# Mutations in a minibinder against a bacterial OmpH family outer membrane protein

Target, OmpH family protein: MLKRLLGALFVALLTVGCAHAADLKVLTVDYSRAIQEIDEGKAAQSRLDRMYEGKKAEIEQLEADIMALQKEYESKVAVLSDAARQEYEQRLYEKQVLYQQTYANADMQMQQAYFSSMEQLMGGLKNVAEEIGRERGVDLVLEVSQGAVLYAKPELDITNDVVKRYNAKSSN

Starting binder: MDEELRRAYEASLRLSRESTLLIIELFRESGLPPDERREIREVIKKSMRALRRYFEAGYRFYRRR

Predicted complex (target, then binder):
Amino acid sequence: MLKRLLGALFVALLTVGCAHAADLKVLTVDYSRAIQEIDEGKAAQSRLDRMYEGKKAEIEQLEADIMALQKEYESKVAVLSDAARQEYEQRLYEKQVLYQQTYANADMQMQQAYFSSMEQLMGGLKNVAEEIGRERGVDLVLEVSQGAVLYAKPELDITNDVVKRYNAKSSN
Amino acid sequence: MDEELRRAYEASLRLSRESTLLIIELFRESGLPPDERREIREVIKKSMRALRRYFEAGYRFYRRR
Repeated sequence: MLKRLLGALFVALLTVGCAHAADLKVLTVDYSRAIQEIDEGKAAQSRLDRMYEGKKAEIEQLEADIMALQKEYESKVAVLSDAARQEYEQRLYEKQVLYQQTYANADMQMQQAYFSSMEQLMGGLKNVAEEIGRERGVDLVLEVSQGAVLYAKPELDITNDVVKRYNAKSSN
Repeated sequence: MDEELRRAYEASLRLSRESTLLIIELFRESGLPPDERREIREVIKKSMRALRRYFEAGYRFYRRR
């Protein structure tokens, strides 16, 4: 009698201890896809494209100037005085320094524009993803475009919802 | 970093260093012989190509993402 009661209590404690742990509720978001699909992401890409074309045109003009100066020097060098040769060489040096500085500045400006835009967009996407995660009562929202998540069921993916909400907020 | 972008960056650094050393030599010796001036011009051209390739590779990387 007592042994049966202790056995039943032990089984009851095991079934309580074996009660399912709460399932971990997870959503996923693809920031790479979301950035391409939100209106602000498309606008950022258009600004970057225009900036690139402007920088490229400026640099191409400097390349043309250097090549023209080199050709002029080459055509005249045999008949130039020492002073005239020094003047051409100084001009070539000055153009080469300006060219290298122009490239460095263009690279820095392109890099800053890209990373500033990405930081702003990813910050906004994070806020929207966090908002949806709280509304749905999930435990985690995982970003998947960087390769840390190898597989997730399609039902976990809120990227479309994030895009829609982001666009709705930015258009006001 | 994109492999294409990294290779272009490394090439641009190497050629920029070589170009700088030759420009310093140009200023140290006025009236260099024609062969030396021609070689300096070719290194400058190579440096310009390497910088252009780096800038274009950076843009292609940003455009893809």

All structures and binding outcomes here were predicted computationally, and none was measured.

## Phe55→Met

Phe55, in binder helix 2, had no assignable contacts because the starting design could not be docked reliably. The Phe55→Met variant showed poorer predicted binding. Its placement was also uncertain, leaving the decline unexplained.

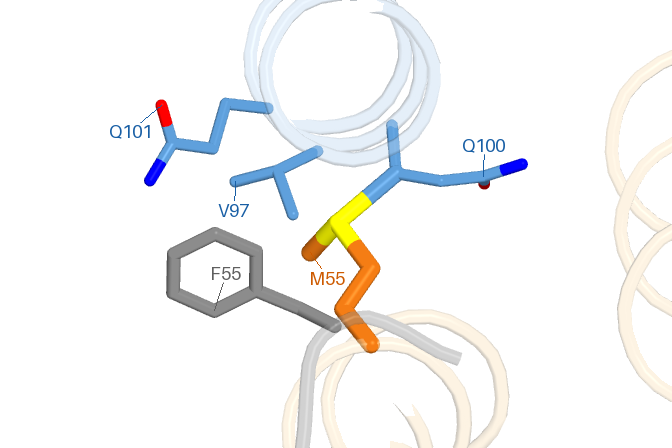
Phe55→Met (old side chain gray, new orange) near target Val97, Gln100 and Gln101 (blue), with the parent overlaid on the variant's pose. Dashes in these pictures mark polar contacts in a single prediction; a bond that most other predictions lack is treated as absent in the text.

## Ser47→Pro

Ser47, in binder helix 2, likewise lacked defined partners. If tested, Ser47→Pro would be expected to fall behind the parent. No reliable pose emerged, and proline may have disrupted the helix.

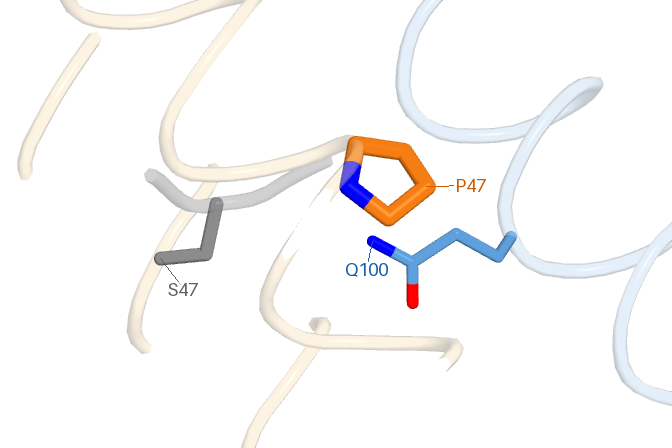
Ser47→Pro near target Gln100, with the parent overlaid.

## Ile23→Gly

Ile23, in binder helix 1, had no established contacts. With Ile23→Gly, the binder was predicted to engage the target about as before. Its placement stayed unresolved, and the starting design remained the parent.

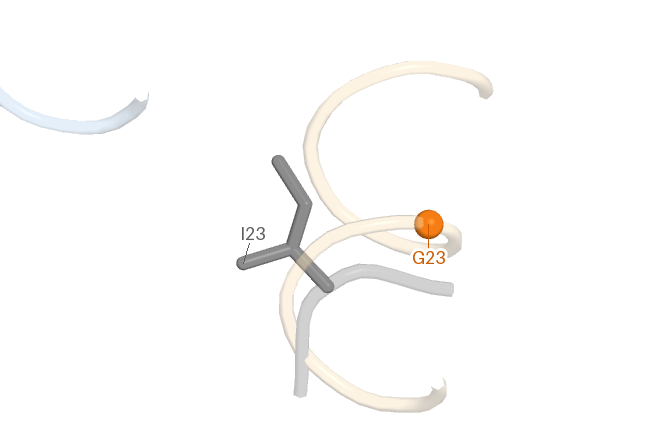
Ile23→Gly with the parent overlaid and no target residue near enough to draw.

## Leu51→Asn

Leu51, in binder helix 2, also had no identifiable partner. Leu51→Asn was predicted to be strongly affinity-enhancing and was carried forward. Asn51 hydrogen-bonded to target Tyr99 and lay against target Tyr103, with which it also formed a backbone hydrogen bond. The amide's directional bonding, unavailable to leucine, probably helped define the pose.

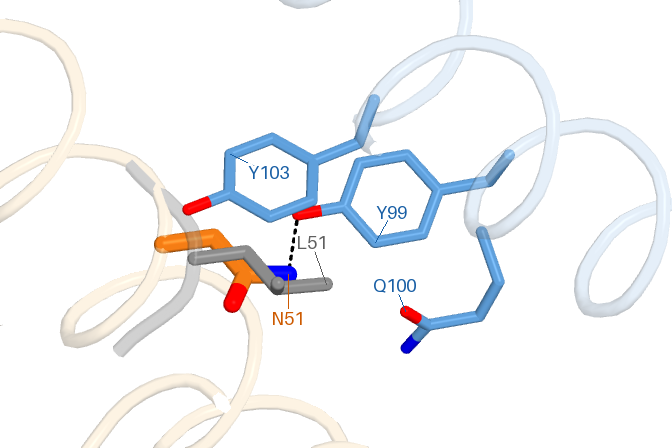
Leu51→Asn with target Tyr99, Gln100 and Tyr103.

## Arg64→Leu

Arg64, ending binder helix 2, made no lasting target contact. The Arg64→Leu variant showed essentially unchanged predicted binding and was not retained. Leucine settled against a patch including target Leu48, Tyr114, Met118 and Leu121, but why this brought no benefit was unclear.

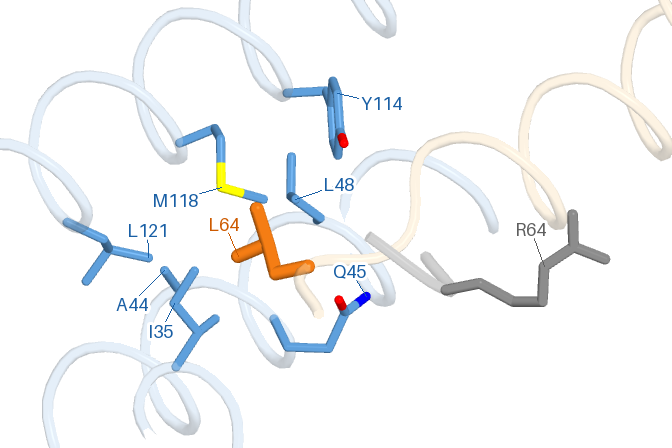
Arg64→Leu near target Leu48, Tyr114, Met118 and Leu121, with the parent overlaid.

## Ser47→Glu/Phe55→Asn

Binder Ser47 grazed target Tyr99 and Gln100, while Phe55 nestled among target residues including Tyr52, Ile59, Ala106 and Met110. In a test, Ser47→Glu/Phe55→Asn would be expected to trail the parent by far. The variant no longer docked reliably. Lost hydrophobic packing was a plausible cause, although neither mutation was isolated.

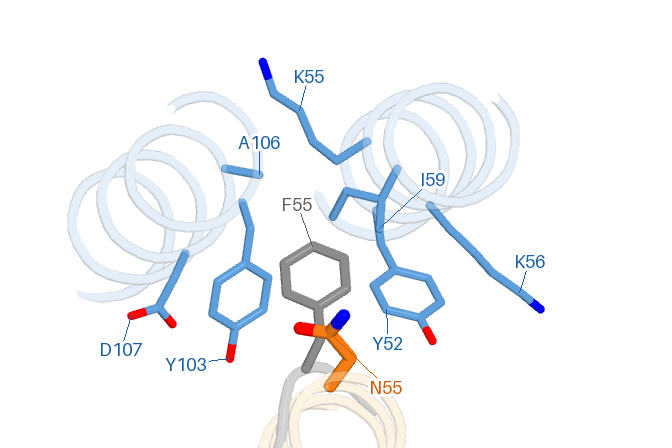
Phe55→Asn overlaid on the parent's pose, near target Tyr52, Ile59 and Ala106.

## Ser19→Tyr

Ser19, in binder helix 1, hydrogen-bonded to target Gln96. Carrying Ser19→Tyr, the binder was predicted to bind far less readily. Tyrosine found no stable partner, and the links from binder Ser30 to target Glu89 and binder Arg37 to target Glu74 disappeared. The ring was probably too bulky for this site.

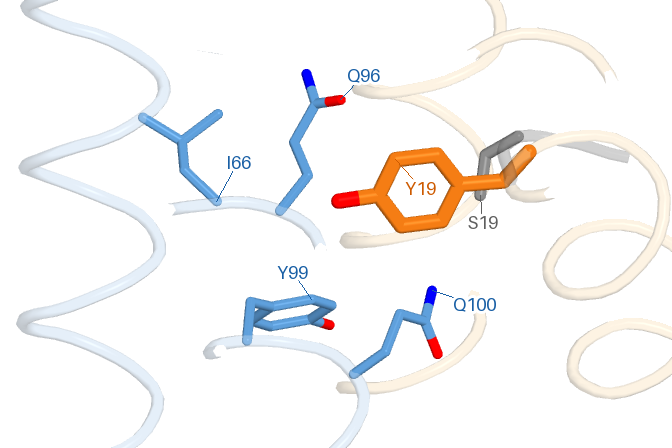
Ser19→Tyr with target Ile66, Gln96, Tyr99 and Gln100.

## Arg64→Ser/Arg65→Asn

Binder Arg64 lacked a steady partner, and the terminal Arg65 brushed target Ser32 and Tyr114. The pair was computed to be affinity-enhancing and joined the parent. Ser64 skimmed target Gln36, and Asn65 formed a backbone hydrogen bond with target Tyr114. Binder Tyr62 and Arg63 gained packing against target Met110 and Gln45, respectively. Together, the shorter side chains may have let the tail sit closer.

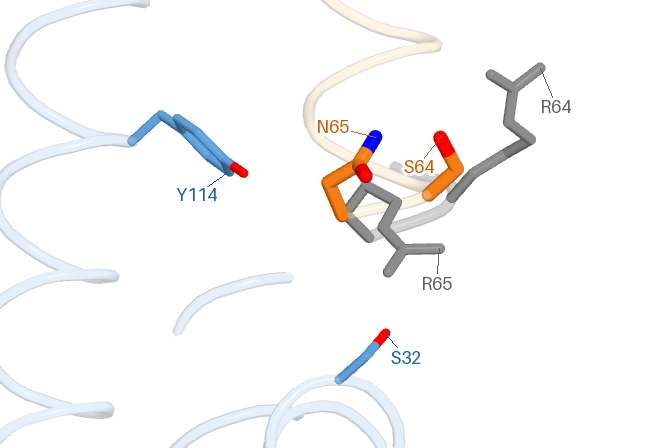
Arg64→Ser/Arg65→Asn with target Ser32 and Tyr114.

## Phe55→Ala

Binder Phe55 rested against target Tyr52, Lys55, Ile59, Ala106, Asp107 and Met110. The Phe55→Ala variant showed much poorer predicted binding. Alanine kept only a glancing contact with target Tyr52, suggesting that a methyl group could not fill the largely hydrophobic pocket.

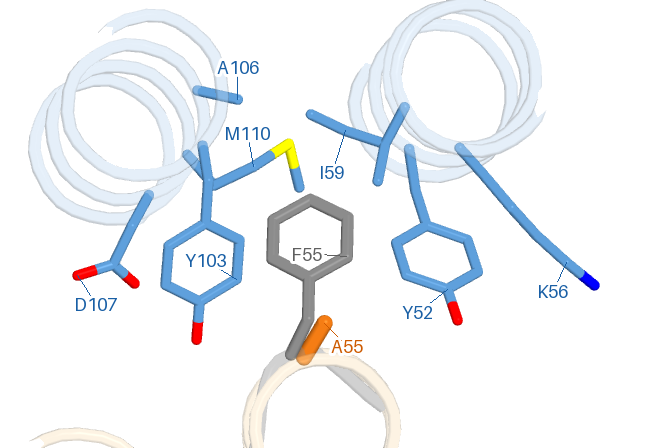
Phe55→Ala with target Tyr52, Ile59, Ala106 and Met110.

## Phe27→Trp/Arg37→Lys

Binder Phe27 (helix 1) touched target Glu89 and Gln90, while Arg37 (helix 2) contacted target Val77 and salt-bridged target Glu74. If tested, Phe27→Trp/Arg37→Lys would be expected to finish behind the parent. The pose shifted, with Trp27 against target Glu89, Leu92 and Tyr93 and Lys37 paired with Glu89. Binder Ser12 lost its hydrogen bond to target Tyr103. Either mutation could have driven the rearrangement.

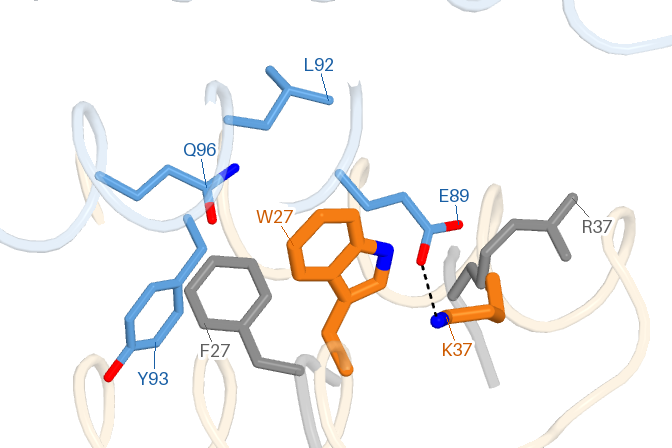
Phe27→Trp/Arg37→Lys near target Glu89, Leu92 and Tyr93, with the parent overlaid.

## Glu56→Gln

Glu56, in binder helix 2, lightly contacted target Tyr52. With Glu56→Gln, the modelled binder bound less readily. Glutamine kept that contact, but packing was lost between binder Arg41 and target Glu74 and between binder Arg63 and target Gln45. The local contacts did not explain why removing the charge mattered.

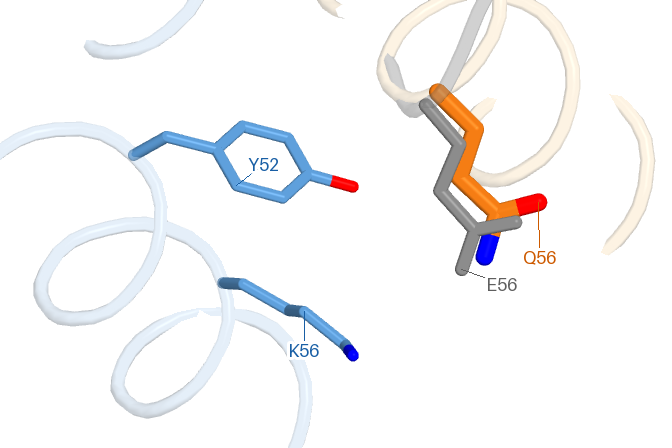
Glu56→Gln with target Tyr52 and Lys56.

## Phe55→Tyr

Binder Phe55 occupied the pocket around target Tyr52, Ile59 and Met110. Phe55→Tyr was predicted to be strongly affinity-reducing. Tyrosine kept most of the packing, and binder Tyr59 gained hydrogen bonds, but those from binder Tyr54 to target Asp107 and binder Ser30 to target Glu89 were lost. Accommodating the hydroxyl may have displaced the binder.

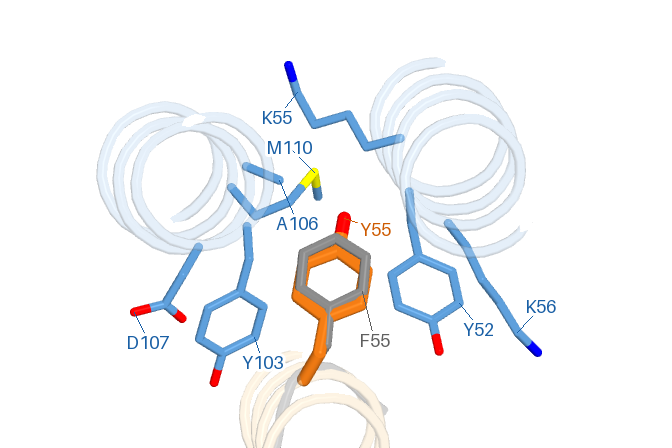
Phe55→Tyr with target Tyr52, Ala106, Asp107 and Met110.

## Ile44→Val

Ile44, in binder helix 2, made marginal contact with target Gln70 and Gln96. The Ile44→Val variant showed better predicted binding and became the parent. Valine only grazed these residues and target Ile66, but binder Thr20 and Ser47 gained hydrogen bonds to target Gln96 and Gln100, respectively. The smaller side chain possibly allowed closer seating.

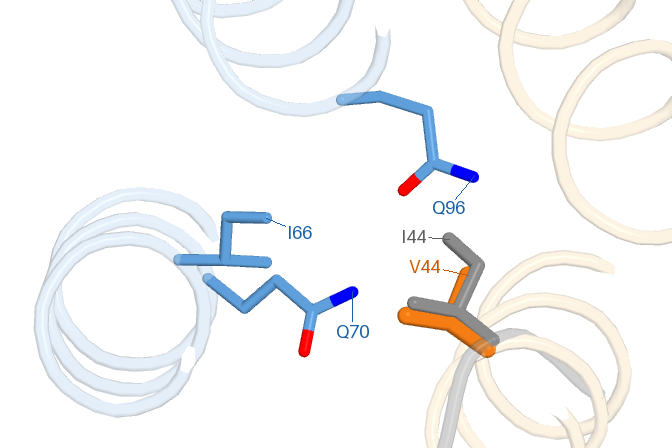
Ile44→Val with target Ile66, Gln70 and Gln96.

## Phe27→Tyr

Binder Phe27 lay against target Glu89 and Gln90. On testing, Phe27→Tyr would be expected to come out far behind the parent. Tyrosine contacted target Gln90 and Tyr93, while binder Ser19 and Thr20 lost their hydrogen bonds to target Gln96. The longer, more polar side chain may have nudged helix 1 out of place.

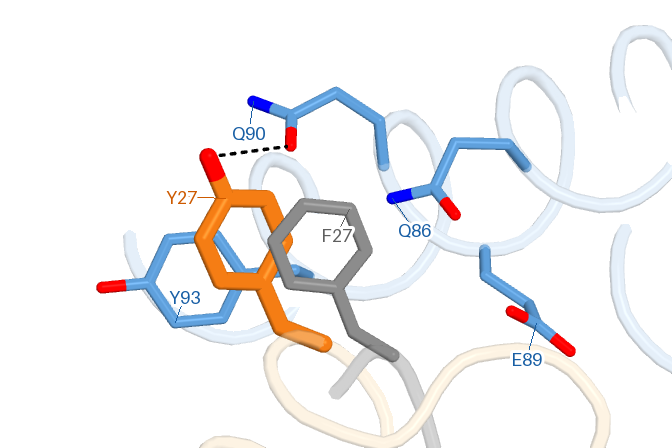
Phe27→Tyr with target Gln86, Glu89, Gln90 and Tyr93.

## Met48→Phe/Tyr62→Met

In binder helix 2, Met48 contacted target Glu63, Ile66, Met67 and Tyr99, and Tyr62 contacted target Leu48, Met110, Gln111 and Tyr114. With both mutations, the binder was predicted to bind less readily. Both replacements kept those partners, but binder Ser47 lost its hydrogen bond to target Gln100. This variant alone could not separate their effects.

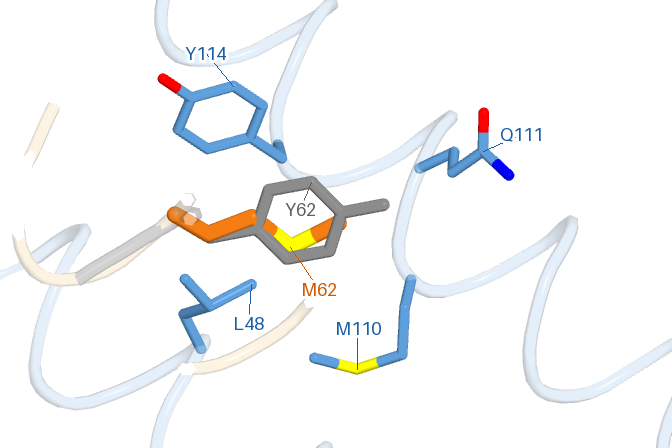
Tyr62→Met with target Leu48, Met110, Gln111 and Tyr114.

## Met48→Phe

Binder Met48, against target Glu63, Ile66, Met67 and Tyr99, was next mutated alone. Met48→Phe was computed to be affinity-reducing. Phenylalanine retained these neighbours, but the bond from binder Ser47 to target Gln100 again disappeared. A rigid ring probably fitted less well than flexible methionine.

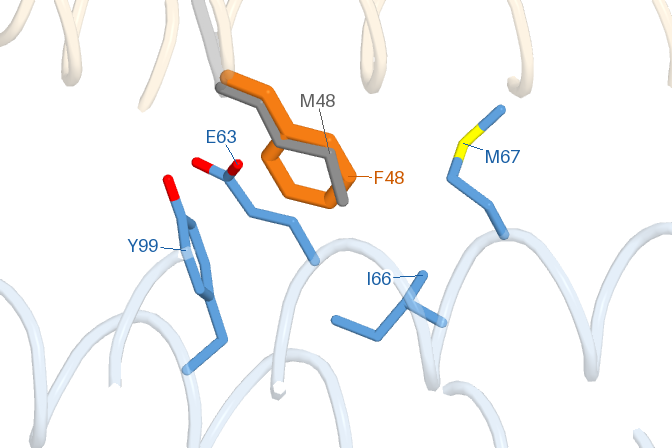
Met48→Phe with target Glu63, Ile66, Met67 and Tyr99.

## Thr20→Leu

Thr20, in binder helix 1, hydrogen-bonded to target Gln96. The Thr20→Leu variant showed about the same predicted binding and was not retained. Leucine leaned against target Gln96 and Gln100, perhaps offsetting the lost bond.

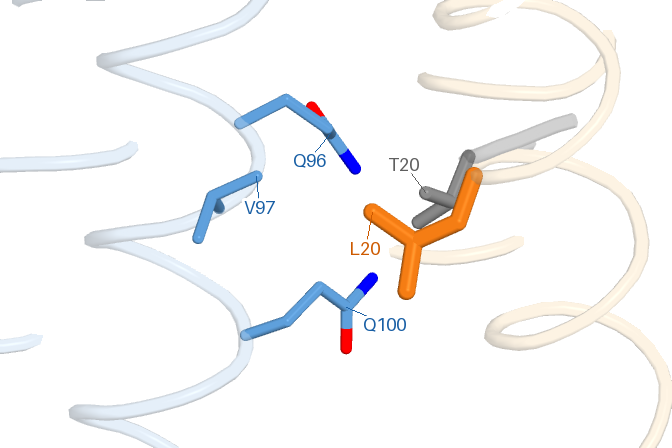
Thr20→Leu with target Gln96, Val97 and Gln100.

## Ile44→Val/Leu51→Asn/Arg64→Ser/Arg65→Asn

The best design combined these mutations, with a confidently modelled interface and far better predicted binding than the start.

Final binder: MDEELRRAYEASLRLSRESTLLIIELFRESGLPPDERREIREVVKKSMRANRRYFEAGYRFYRSN

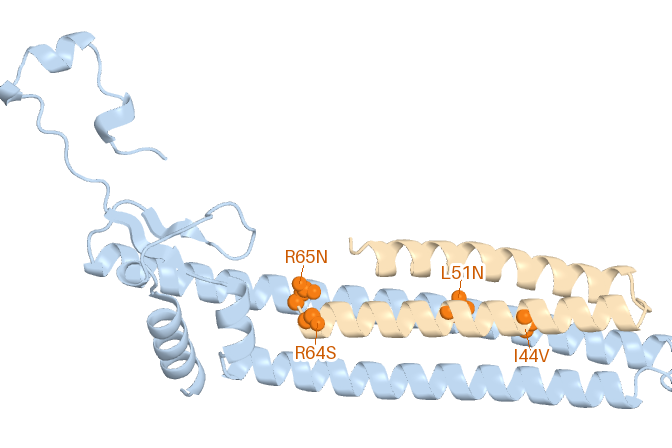
The final complex, with the target pale blue, the binder pale orange and mutated side chains as orange spheres.

The predictions favored a binder with asparagine at position 51, bonding to target Tyr99 and Tyr103, and phenylalanine at 55, filling the pocket around target Tyr52, Ile59 and Met110. Small hydroxyl side chains at binder positions 19 and 47 suited target Gln96 and Gln100, whereas position 20 also accepted leucine. The preferred interface kept binder Phe27 against target Glu89 and Gln90, binder Arg37 paired with target Glu74, and flexible binder Met48 against target Ile66 and Met67. Valine at binder position 44 and short polar residues jointly at 64 and 65 were also favored.

The predictions argued against adding a hydroxyl to binder Phe27 or Phe55, shrinking Phe55, placing aromatic rings at 19 or 48, introducing proline at 47, and neutralizing Glu56.